Client: A proline, an unusual residue for a strand, sits among the tyrosines and leucines of a site on UPF0102 protein GX276_04495, from a Clostridiaceae bacterium. I have a 90-residue minibinder for it.

Target: MRTLTCKQNIIKGQVAEQAAVDYLVGLGYQILARNYRVHRLGELDLIAELEGKLTVVEVKARHRADLYGGLESSITPAKLRRIRRTTSFYLQENRLMHKDVYILAIFVKIDQWGKSTELSVVPIEWR

Starting binder: NKKKKILRELLFLLMDLFKELKKASPEEKKKLLKKFLEKMKEVFEKHGVDNSKAKELIKKVDKLFEKANGKNLGRSLFKKIFNLMNKAQQ

In silico complex, binder last:
């Protein structure tokens, strides 16, 4: 029972990530990294750049991407703290501490057949 | 594709707006919101778009700014504006 649910969530996450990538590339972004992981610190789903602006993207698969009430519960203070720390590490490691950085969430609606149908872009933080 | 270019430029403007709103005094916030609406208009004009849809989008964004009345200029407002922009460019 939980094994099937875990597999479905992994597949939905992969579909949502690809949809977010396609969306960003369609806008002209260059994807610099996917699933950037720092041991004991955290991971970033996507790191992208366009016109000298770095954007860190957290991707979430949802049945209803237009449900605003789920945004706060989907990105907890602890998760945001890990995203900030991992982003700072990435900037330092790549000598990009001078860059403007935006942190966004992309919520991707996944239908019952596992297909992405809608995206919602939400700011998390910017500096 | 013209629609994608417009959406990209509007997204950059929106991100820059909210970045500056976080630093701004209350007086500066109102000026930033007005300037943003003018920049939206300039983006559409730059791409040769001056139609009722573009004007309606700008009006809807202006109404959202008026409802906010200098308050709650954060994530919820950003979401509403970008959803309008994204829908208008489909």
């Amino acid at each position: 029972m939980r094994t099937l649910t875990c597999k479905q969530n992994i597949i939905k996450g992969q579909v949502a990530e690809q949809a977010a990538v396609d969306y960003l590339v369609g806008l002209g972004y260059q994807i610099l990294a996917r699933n950037y992981r720092v041991h004991r610190l955290g991971e970033l789903d996507l790191i992208a750049e366009l016109e000298g602006k770095l954007t860190v993207v957290e991707v979430k698969a949802r049945h209803r991407a237009d449900l605003y009430g789920g945004l706060e519960s989907s990105i907890t203070p602890a998760k945001l703290r890990r995203i900030r720390r991992t982003t700072s590490f990435y900037l330092q490691e790549n000598r990009l501490m001078h860059k403007d950085v935006y942190i966004l969430a992309i919520f991707v609606k996944i239908d019952q057949w596992g297909k992405s149908t809608e995206l919602s872009v939400v700011p998390i933080e910017w500096r | 594709n013209k629609k994608k270019k417009i959406l990209r430029e509007l997204l950059f403007l929106l991100m820059d707006l909210f970045k500056e709103l976080k630093k701004a005094s209350p007086e500066e916030k109102k000026k930033l919101l007005k300037k943003f609406l003018e920049k939206m208009k300039e983006v559409f004009e730059k791409h040769g778009v001056d139609n009722s849809k573009a004007k309606e989008l700008i009006k809807k964004v202006d109404k959202l700014f008026e409802k906010a009345n200098g308050k709650n200029l954060g994530r919820s407002l950003f979401k509403k504006i970008f959803n309008l922009m994204n829908k208008a460019q489909q």

Consultant: Structures and binding effects alike are computed, not measured, and may be mistaken. Each mutant is compared with the parent, the best design so far.

Client: Does Asp16Tyr + Lys19Glu, in binder helix 1, lose affinity for the target?

Consultant: The parent has no reliable docking position, so its contacts are unknown. Yes, predicted affinity is lost. The mutant has none either, leaving the loss unexplained.

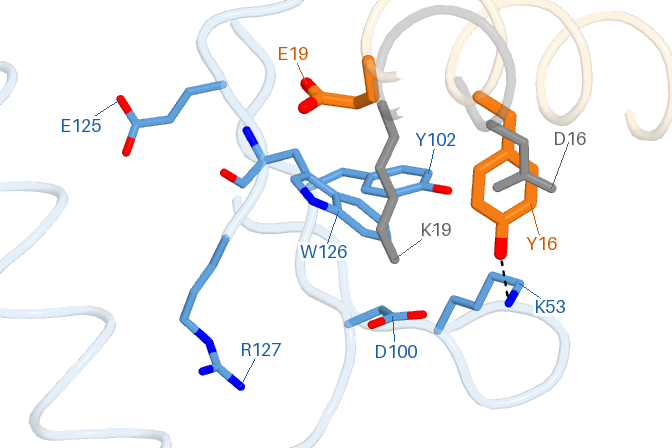
Asp16Tyr + Lys19Glu near target Lys53, Asp100 and Tyr102, with old side chains gray, new ones orange and target residues blue. Here and below, any dashes link polar atoms that lie close in one sampled model; the discussion ignores those that don't recur across predictions.

Client: Any binding penalty from Asp16Pro?

Consultant: Yes, a predicted penalty. Placement stays uncertain, though proline may disturb helix 1 by removing a backbone hydrogen bond.

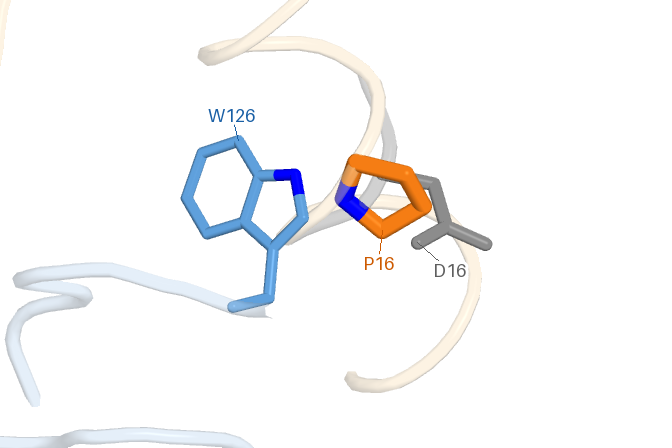
Asp16Pro and target Trp126, with the old binder laid onto the new pose.

Client: Which way does Asp16Trp shift affinity?

Consultant: Neither way; predicted affinity is about unchanged. The large ring brings no definite binding mode, and the parent stays.

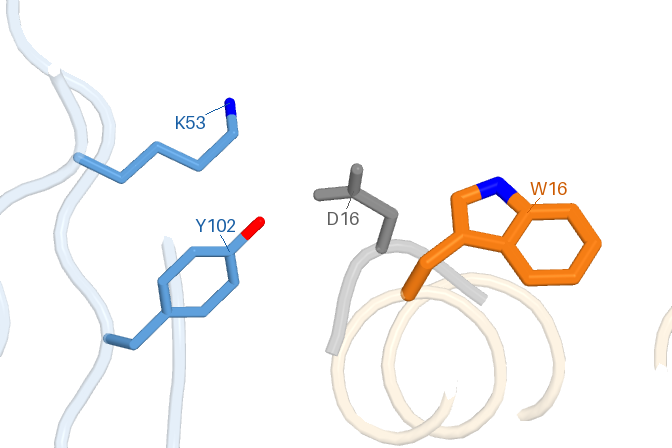
Asp16Trp with target Lys53 and Tyr102.

Client: Does Phe12Met + Lys79Ala, in helices 1 and 4, lose affinity?

Consultant: No, it gains predicted affinity and becomes the parent. The binder now docks convincingly, with Met12 against target Lys53 and Ala79 against target Tyr68. A flexible chain at 12 or removing the charge at 79 could help, but the pair shares the credit.

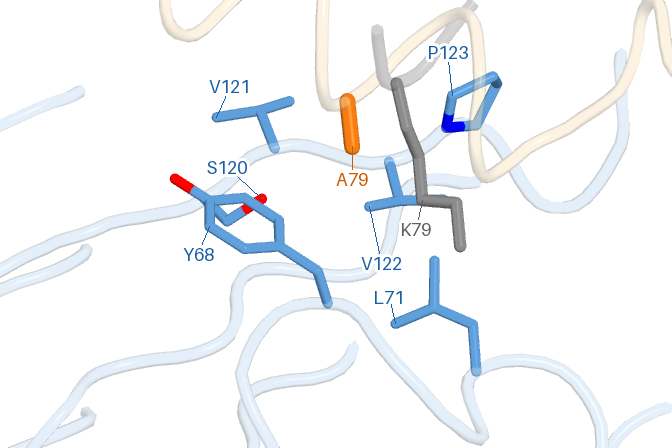
Lys79Ala with target Tyr68, Leu71 and Val122.

Client: Met12 lies against target Lys53, and Phe82 in helix 4 against target Tyr23 and Val121. Any penalty from Met12Glu + Phe82His?

Consultant: None predicted, and no bonus either, so the parent stays. His82 keeps both partners and hydrogen-bonds to Tyr23, while Glu12 approaches the like charge of target Glu51, which loses its salt bridge to binder Arg8. Other helix 1 contacts rearrange too, so gains and losses may cancel.

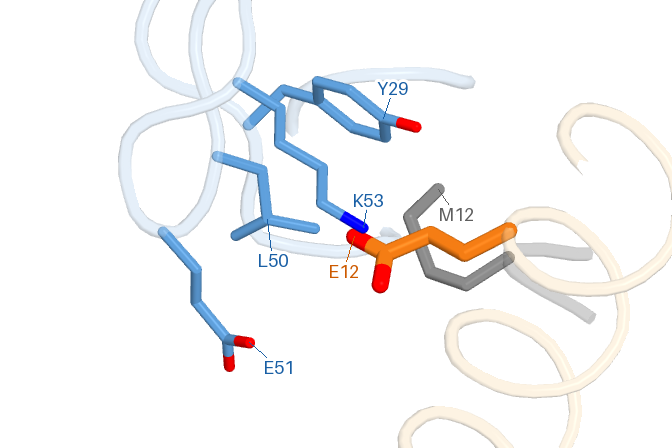
Met12Glu with target Leu50, Glu51 and Lys53.

Client: Ala79 touches target Tyr68. Predict the direction in which Ala79Asn shifts affinity.

Consultant: Downward; affinity is expected to drop. The docking becomes uncertain. Perhaps a polar amide gives up water here without finding a hydrogen-bond partner.

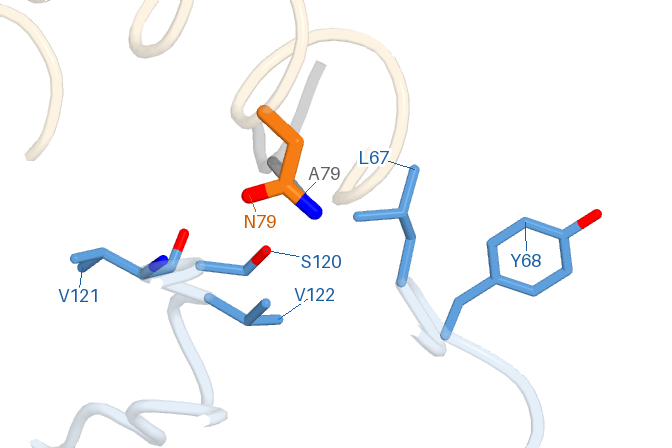
Ala79Asn with target Tyr68, Ser120 and Val122.

Client: In helix 1, Leu7 meets target Leu27, and Met12 meets target Lys53. Does Leu7Tyr + Met12Phe lose affinity?

Consultant: Yes, modelled affinity is lost. Phe12 rests against target Leu50 and Lys53, but Tyr7 finds no lasting partner. Losing the Leu27 contact could be the cost, although neither substitution is isolated.

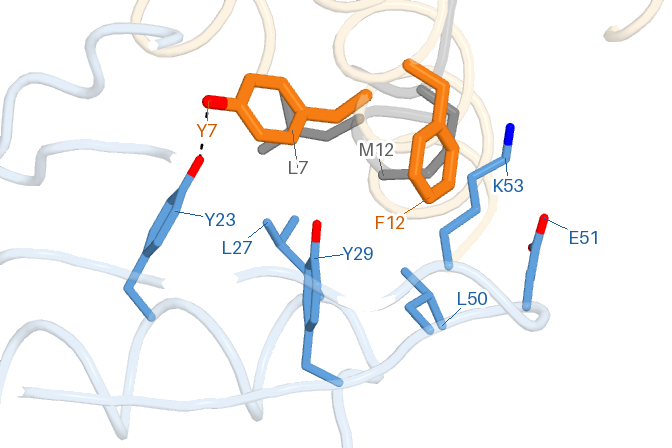
Leu7Tyr + Met12Phe with target Leu27, Leu50 and Lys53.

Client: Arg8 in helix 1 forms a salt bridge with target Glu51, touches target Leu27 and Leu50, and hydrogen-bonds to the Leu27 backbone. Any penalty from Arg8Glu?

Consultant: Yes, a computed penalty, and the binder no longer settles in place. Glutamate cannot donate that hydrogen bond and probably repels Glu51.

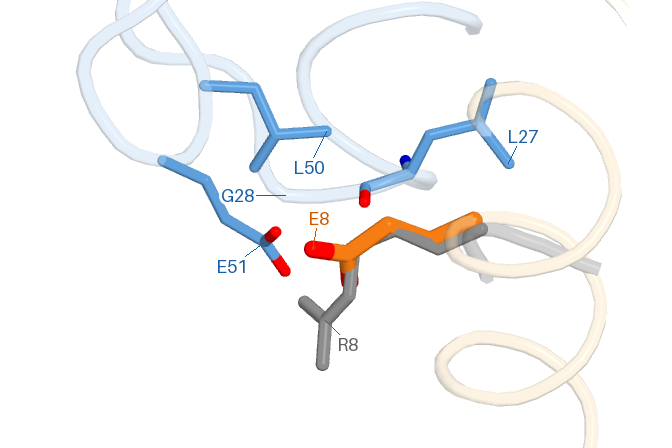
Arg8Glu with target Leu27, Leu50 and Glu51.

Client: In this parent, Asp16 pairs with target Lys53 and hydrogen-bonds to target Tyr102. Lys19 pairs with target Asp100 and touches target Trp126. Which way does Asp16Pro + Lys19Met shift affinity?

Consultant: Downward, by prediction. Pro16 only grazes Tyr102, while Met19 lies against target Glu125 and Trp126, and binder Phe18 reaches target Pro123. That packing apparently cannot repay two lost salt bridges and possible helix strain.

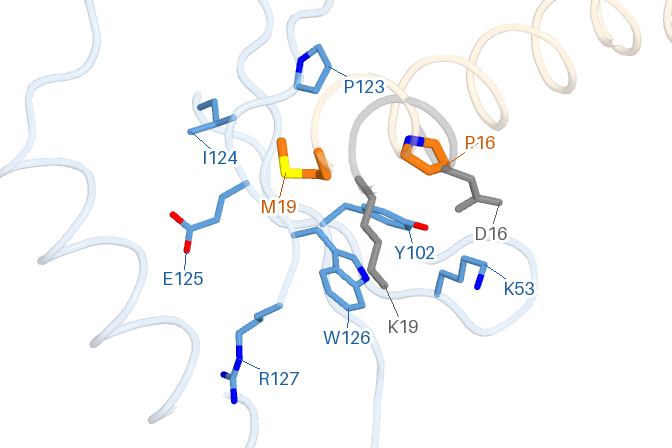
Asp16Pro + Lys19Met with target Lys53, Tyr102, Glu125 and Trp126.

Client: Asn86 in helix 4 just brushes target Tyr23. Does Asn86Thr lose affinity?

Consultant: Yes, predicted affinity is lost. Threonine brushes the same ring, and binder Lys80 gains contact with target Tyr68, so the contacts don't explain the drop.

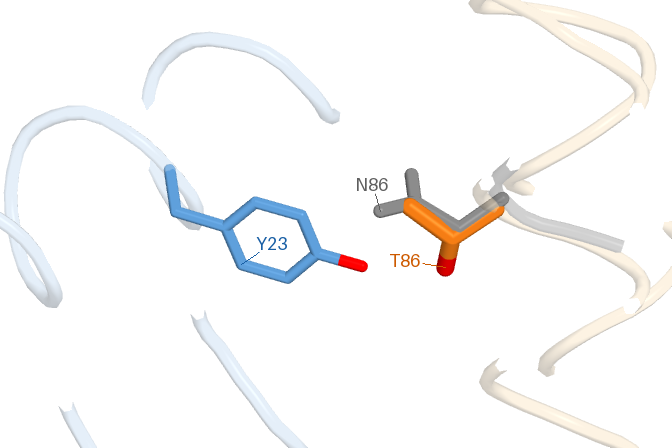
Asn86Thr with target Tyr23.

Client: Any penalty from Asp16Glu, given the aspartate's bonds to target Lys53 and Tyr102?

Consultant: None predicted, and no bonus, so Asp16 stays. The longer acid keeps the Tyr102 hydrogen bond without the Lys53 salt bridge, suggesting that this bridge is dispensable.

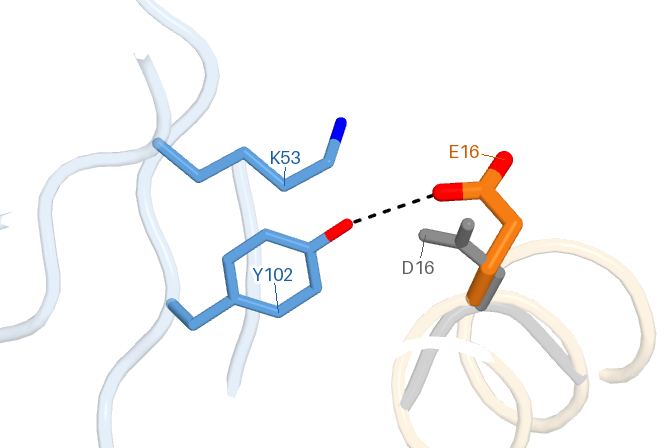
Asp16Glu with target Lys53 and Tyr102.

Client: Phe82 sits against target Tyr23 and Val121, with binder Asn86 skimming Tyr23. Predict the direction for Phe82Leu + Asn86Ile.

Consultant: Downward; computed affinity drops, and no dependable pose remains. Leucine may fill less of the space beside Tyr23 than a ring does, but position 86 is sensitive on its own, so either substitution could be responsible.

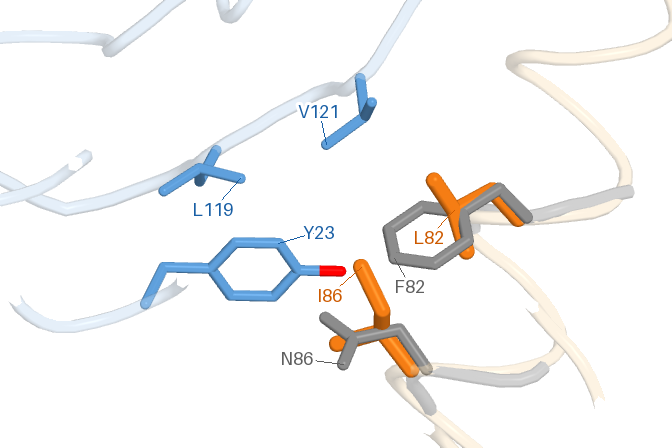
Phe82Leu + Asn86Ile with target Tyr23, Leu119 and Val121.

Client: Back to Arg8 and its target partners Leu27, Leu50 and Glu51. Does Arg8Asp lose affinity?

Consultant: Yes, the predicted loss is large, and the docking becomes unreliable. Both acids fare poorly, which supports a need for a long, positive hydrogen-bond donor beside Glu51.

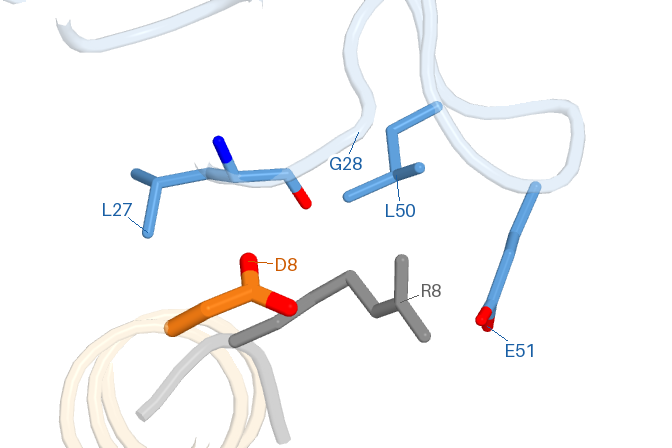
Arg8Asp with target Leu27, Leu50 and Glu51.

Client: Leu11 in helix 1 makes only glancing contact with target Leu27 and Tyr29. Any penalty from Leu11Arg?

Consultant: Yes, a heavy predicted penalty, with no clear placement left. Such light contacts hardly explain it. Arginine may put a charge into a greasy seam or upset the binder's own core.

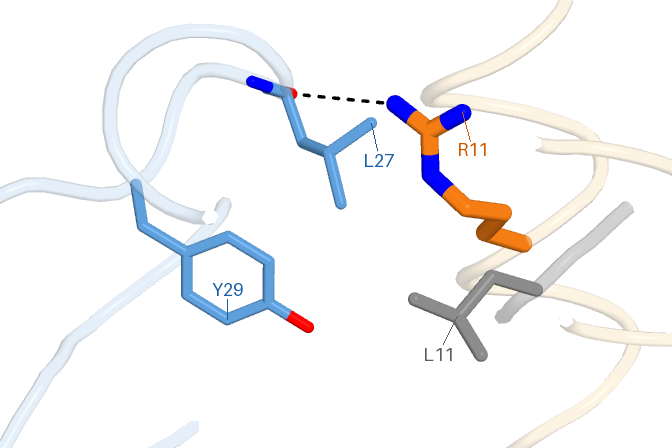
Leu11Arg with target Leu27 and Tyr29.

Client: Leu7 touches target Leu27, and Ala79 touches target Tyr68. Which way does Leu7Val + Ala79Phe shift affinity?

Consultant: Neither way; modelled affinity is about the same, and the parent stays. Val7 keeps Leu27, while Phe79 reaches target Leu71, Ser120 and Val122. Other contacts shuffle, and binder Arg75 loses a hydrogen bond to the target Ile124 backbone. Position 79 seems to accept nonpolar groups of quite different sizes.

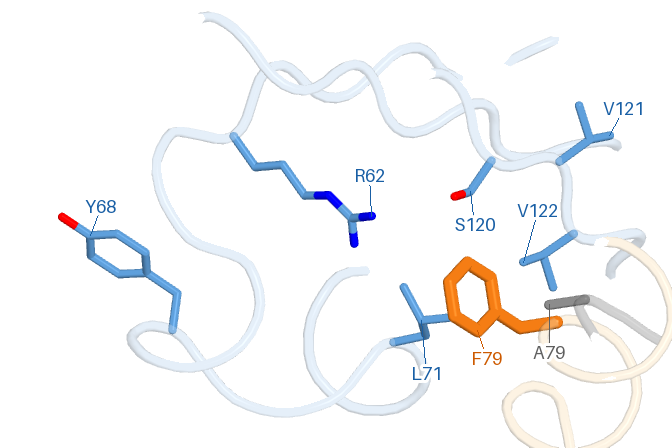
Ala79Phe with target Tyr68, Leu71, Ser120 and Val122.

Client: Phe18 in helix 1 leans on target Trp126. Does Phe18His lose affinity?

Consultant: No, it makes a large predicted gain and becomes the parent. His18 lies along target Pro123, Ile124 and Glu125. Binder Lys19 leaves Trp126 for target Tyr102 and a hydrogen bond to the target Val101 backbone. Binder Arg75 trades its Pro123 contacts for a hydrogen bond to the target Leu71 backbone. The smaller, more polar ring probably suits this stretch of target backbone and lets its neighbours reseat.

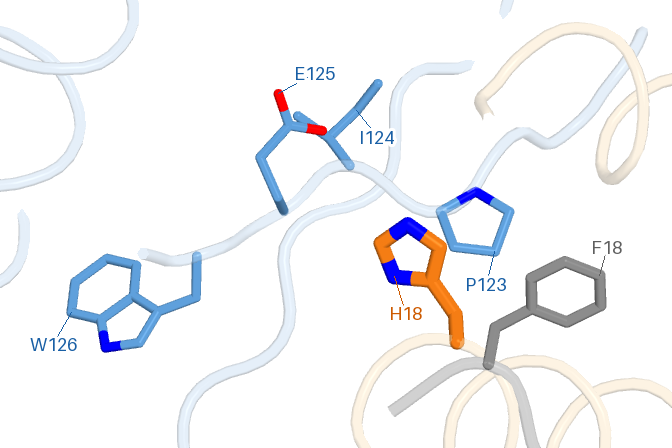
Phe18His with target Pro123, Ile124, Glu125 and Trp126.

Client: Leu7 still rests on target Leu27. Any penalty from Leu7Met?

Consultant: None; it's a predicted bonus, and this mutant becomes the parent. Met7 touches the same leucine, while binder Asn86 loses a hydrogen bond to target Tyr23. The contacts don't account for the gain, though flexible methionine may fit more snugly.

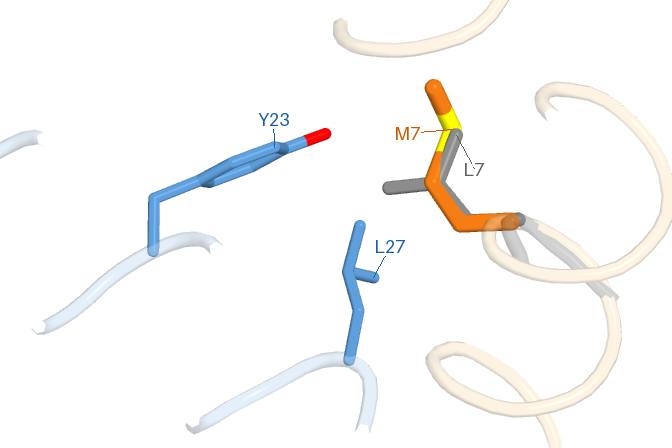
Leu7Met with target Tyr23 and Leu27.

Client: Lys29 in binder helix 2 has no consistent target contact. Predict the direction for Lys29Ala.

Consultant: Neither direction; affinity is expected to hold, and the parent stays. Alanine finds no partner either, as suits a position away from the interface. The binder Arg75 backbone loses a hydrogen bond to target Glu72, at no apparent cost.

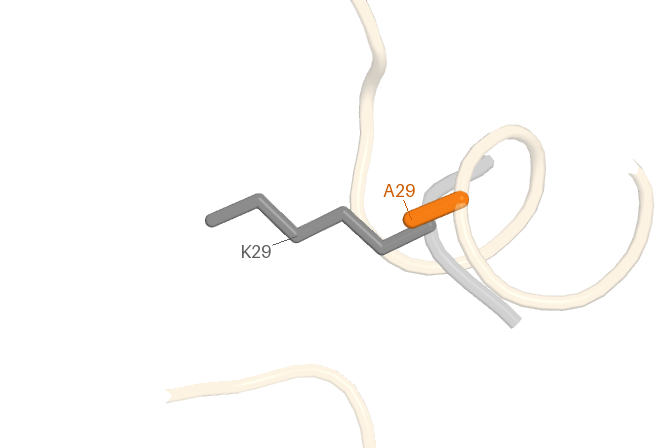
Lys29Ala, with no target residue close enough to draw.

Client: His18 lines target Pro123 through Glu125, and Phe82 now covers target Tyr23, Leu119, Ser120 and Val121. Does His18Trp + Phe82Trp lose affinity?

Consultant: Yes, predicted affinity falls sharply. Trp18 has no stable partner, and Trp82 hydrogen-bonds to Tyr23 but keeps only Val121 for packing. Binder Met12 loses target Tyr29, and binder Arg75 loses hydrogen bonds to the target backbone at Leu71 and Glu72. Either indole, or both, may be too bulky.

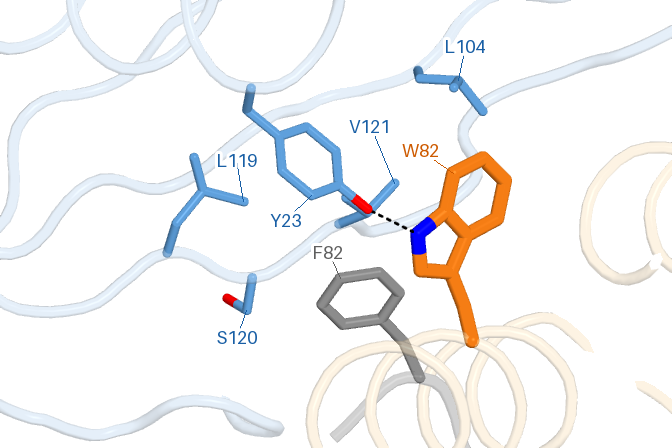
Phe82Trp with target Tyr23, Leu119, Ser120 and Val121.

Client: Which design is best overall?

Consultant: The one carrying Leu7Met + Phe12Met + Phe18His + Lys79Ala. It is predicted to bind far better than the start, through a confidently modelled interface on helices 1 and 4.

Final binder: NKKKKIMRELLMLLMDLHKELKKASPEEKKKLLKKFLEKMKEVFEKHGVDNSKAKELIKKVDKLFEKANGKNLGRSLFAKIFNLMNKAQQ

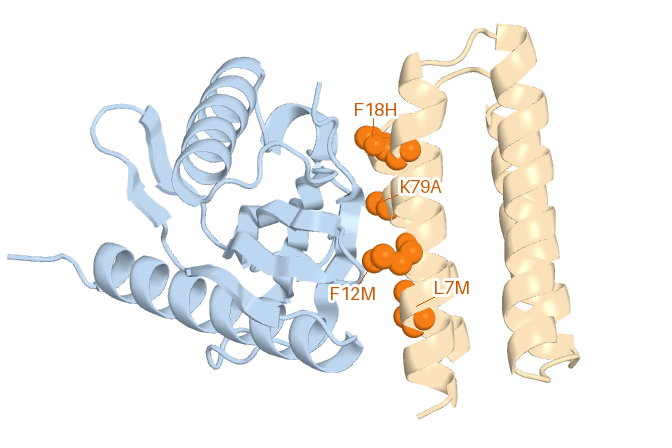
The final complex, with the target pale blue, the binder pale orange and side chains that differ from the start as orange spheres.

Client: So what does this target want from a binder?

Consultant: On helix 1, the predictions favor methionine at 7 against target Leu27, and arginine at 8 joining that residue's backbone to target Glu51. Binder Met12 covers target Tyr29, Leu50 and Lys53, though its own contribution is uncertain. Either acid at 16 can hydrogen-bond to target Tyr102, and histidine at 18 is strongly favored over phenylalanine beside target Pro123. Binder Met15 and Lys19 add packing around Tyr102.

On helix 4, they favor a nonpolar residue at 79, where alanine suffices, and a medium-sized ring at 82 against target Tyr23 and Val121. Binder Arg75 forms salt bridges with target Glu72 and Glu125, and binder Asn83 hydrogen-bonds to target Tyr68, although no mutant tests either position.

They disfavor acids at 8, arginine at 11, proline at 16, asparagine at 79 and threonine at 86. On the weaker evidence of paired substitutions, they also argue against tyrosine at 7, leucine at 82, and tryptophans at 18 and 82.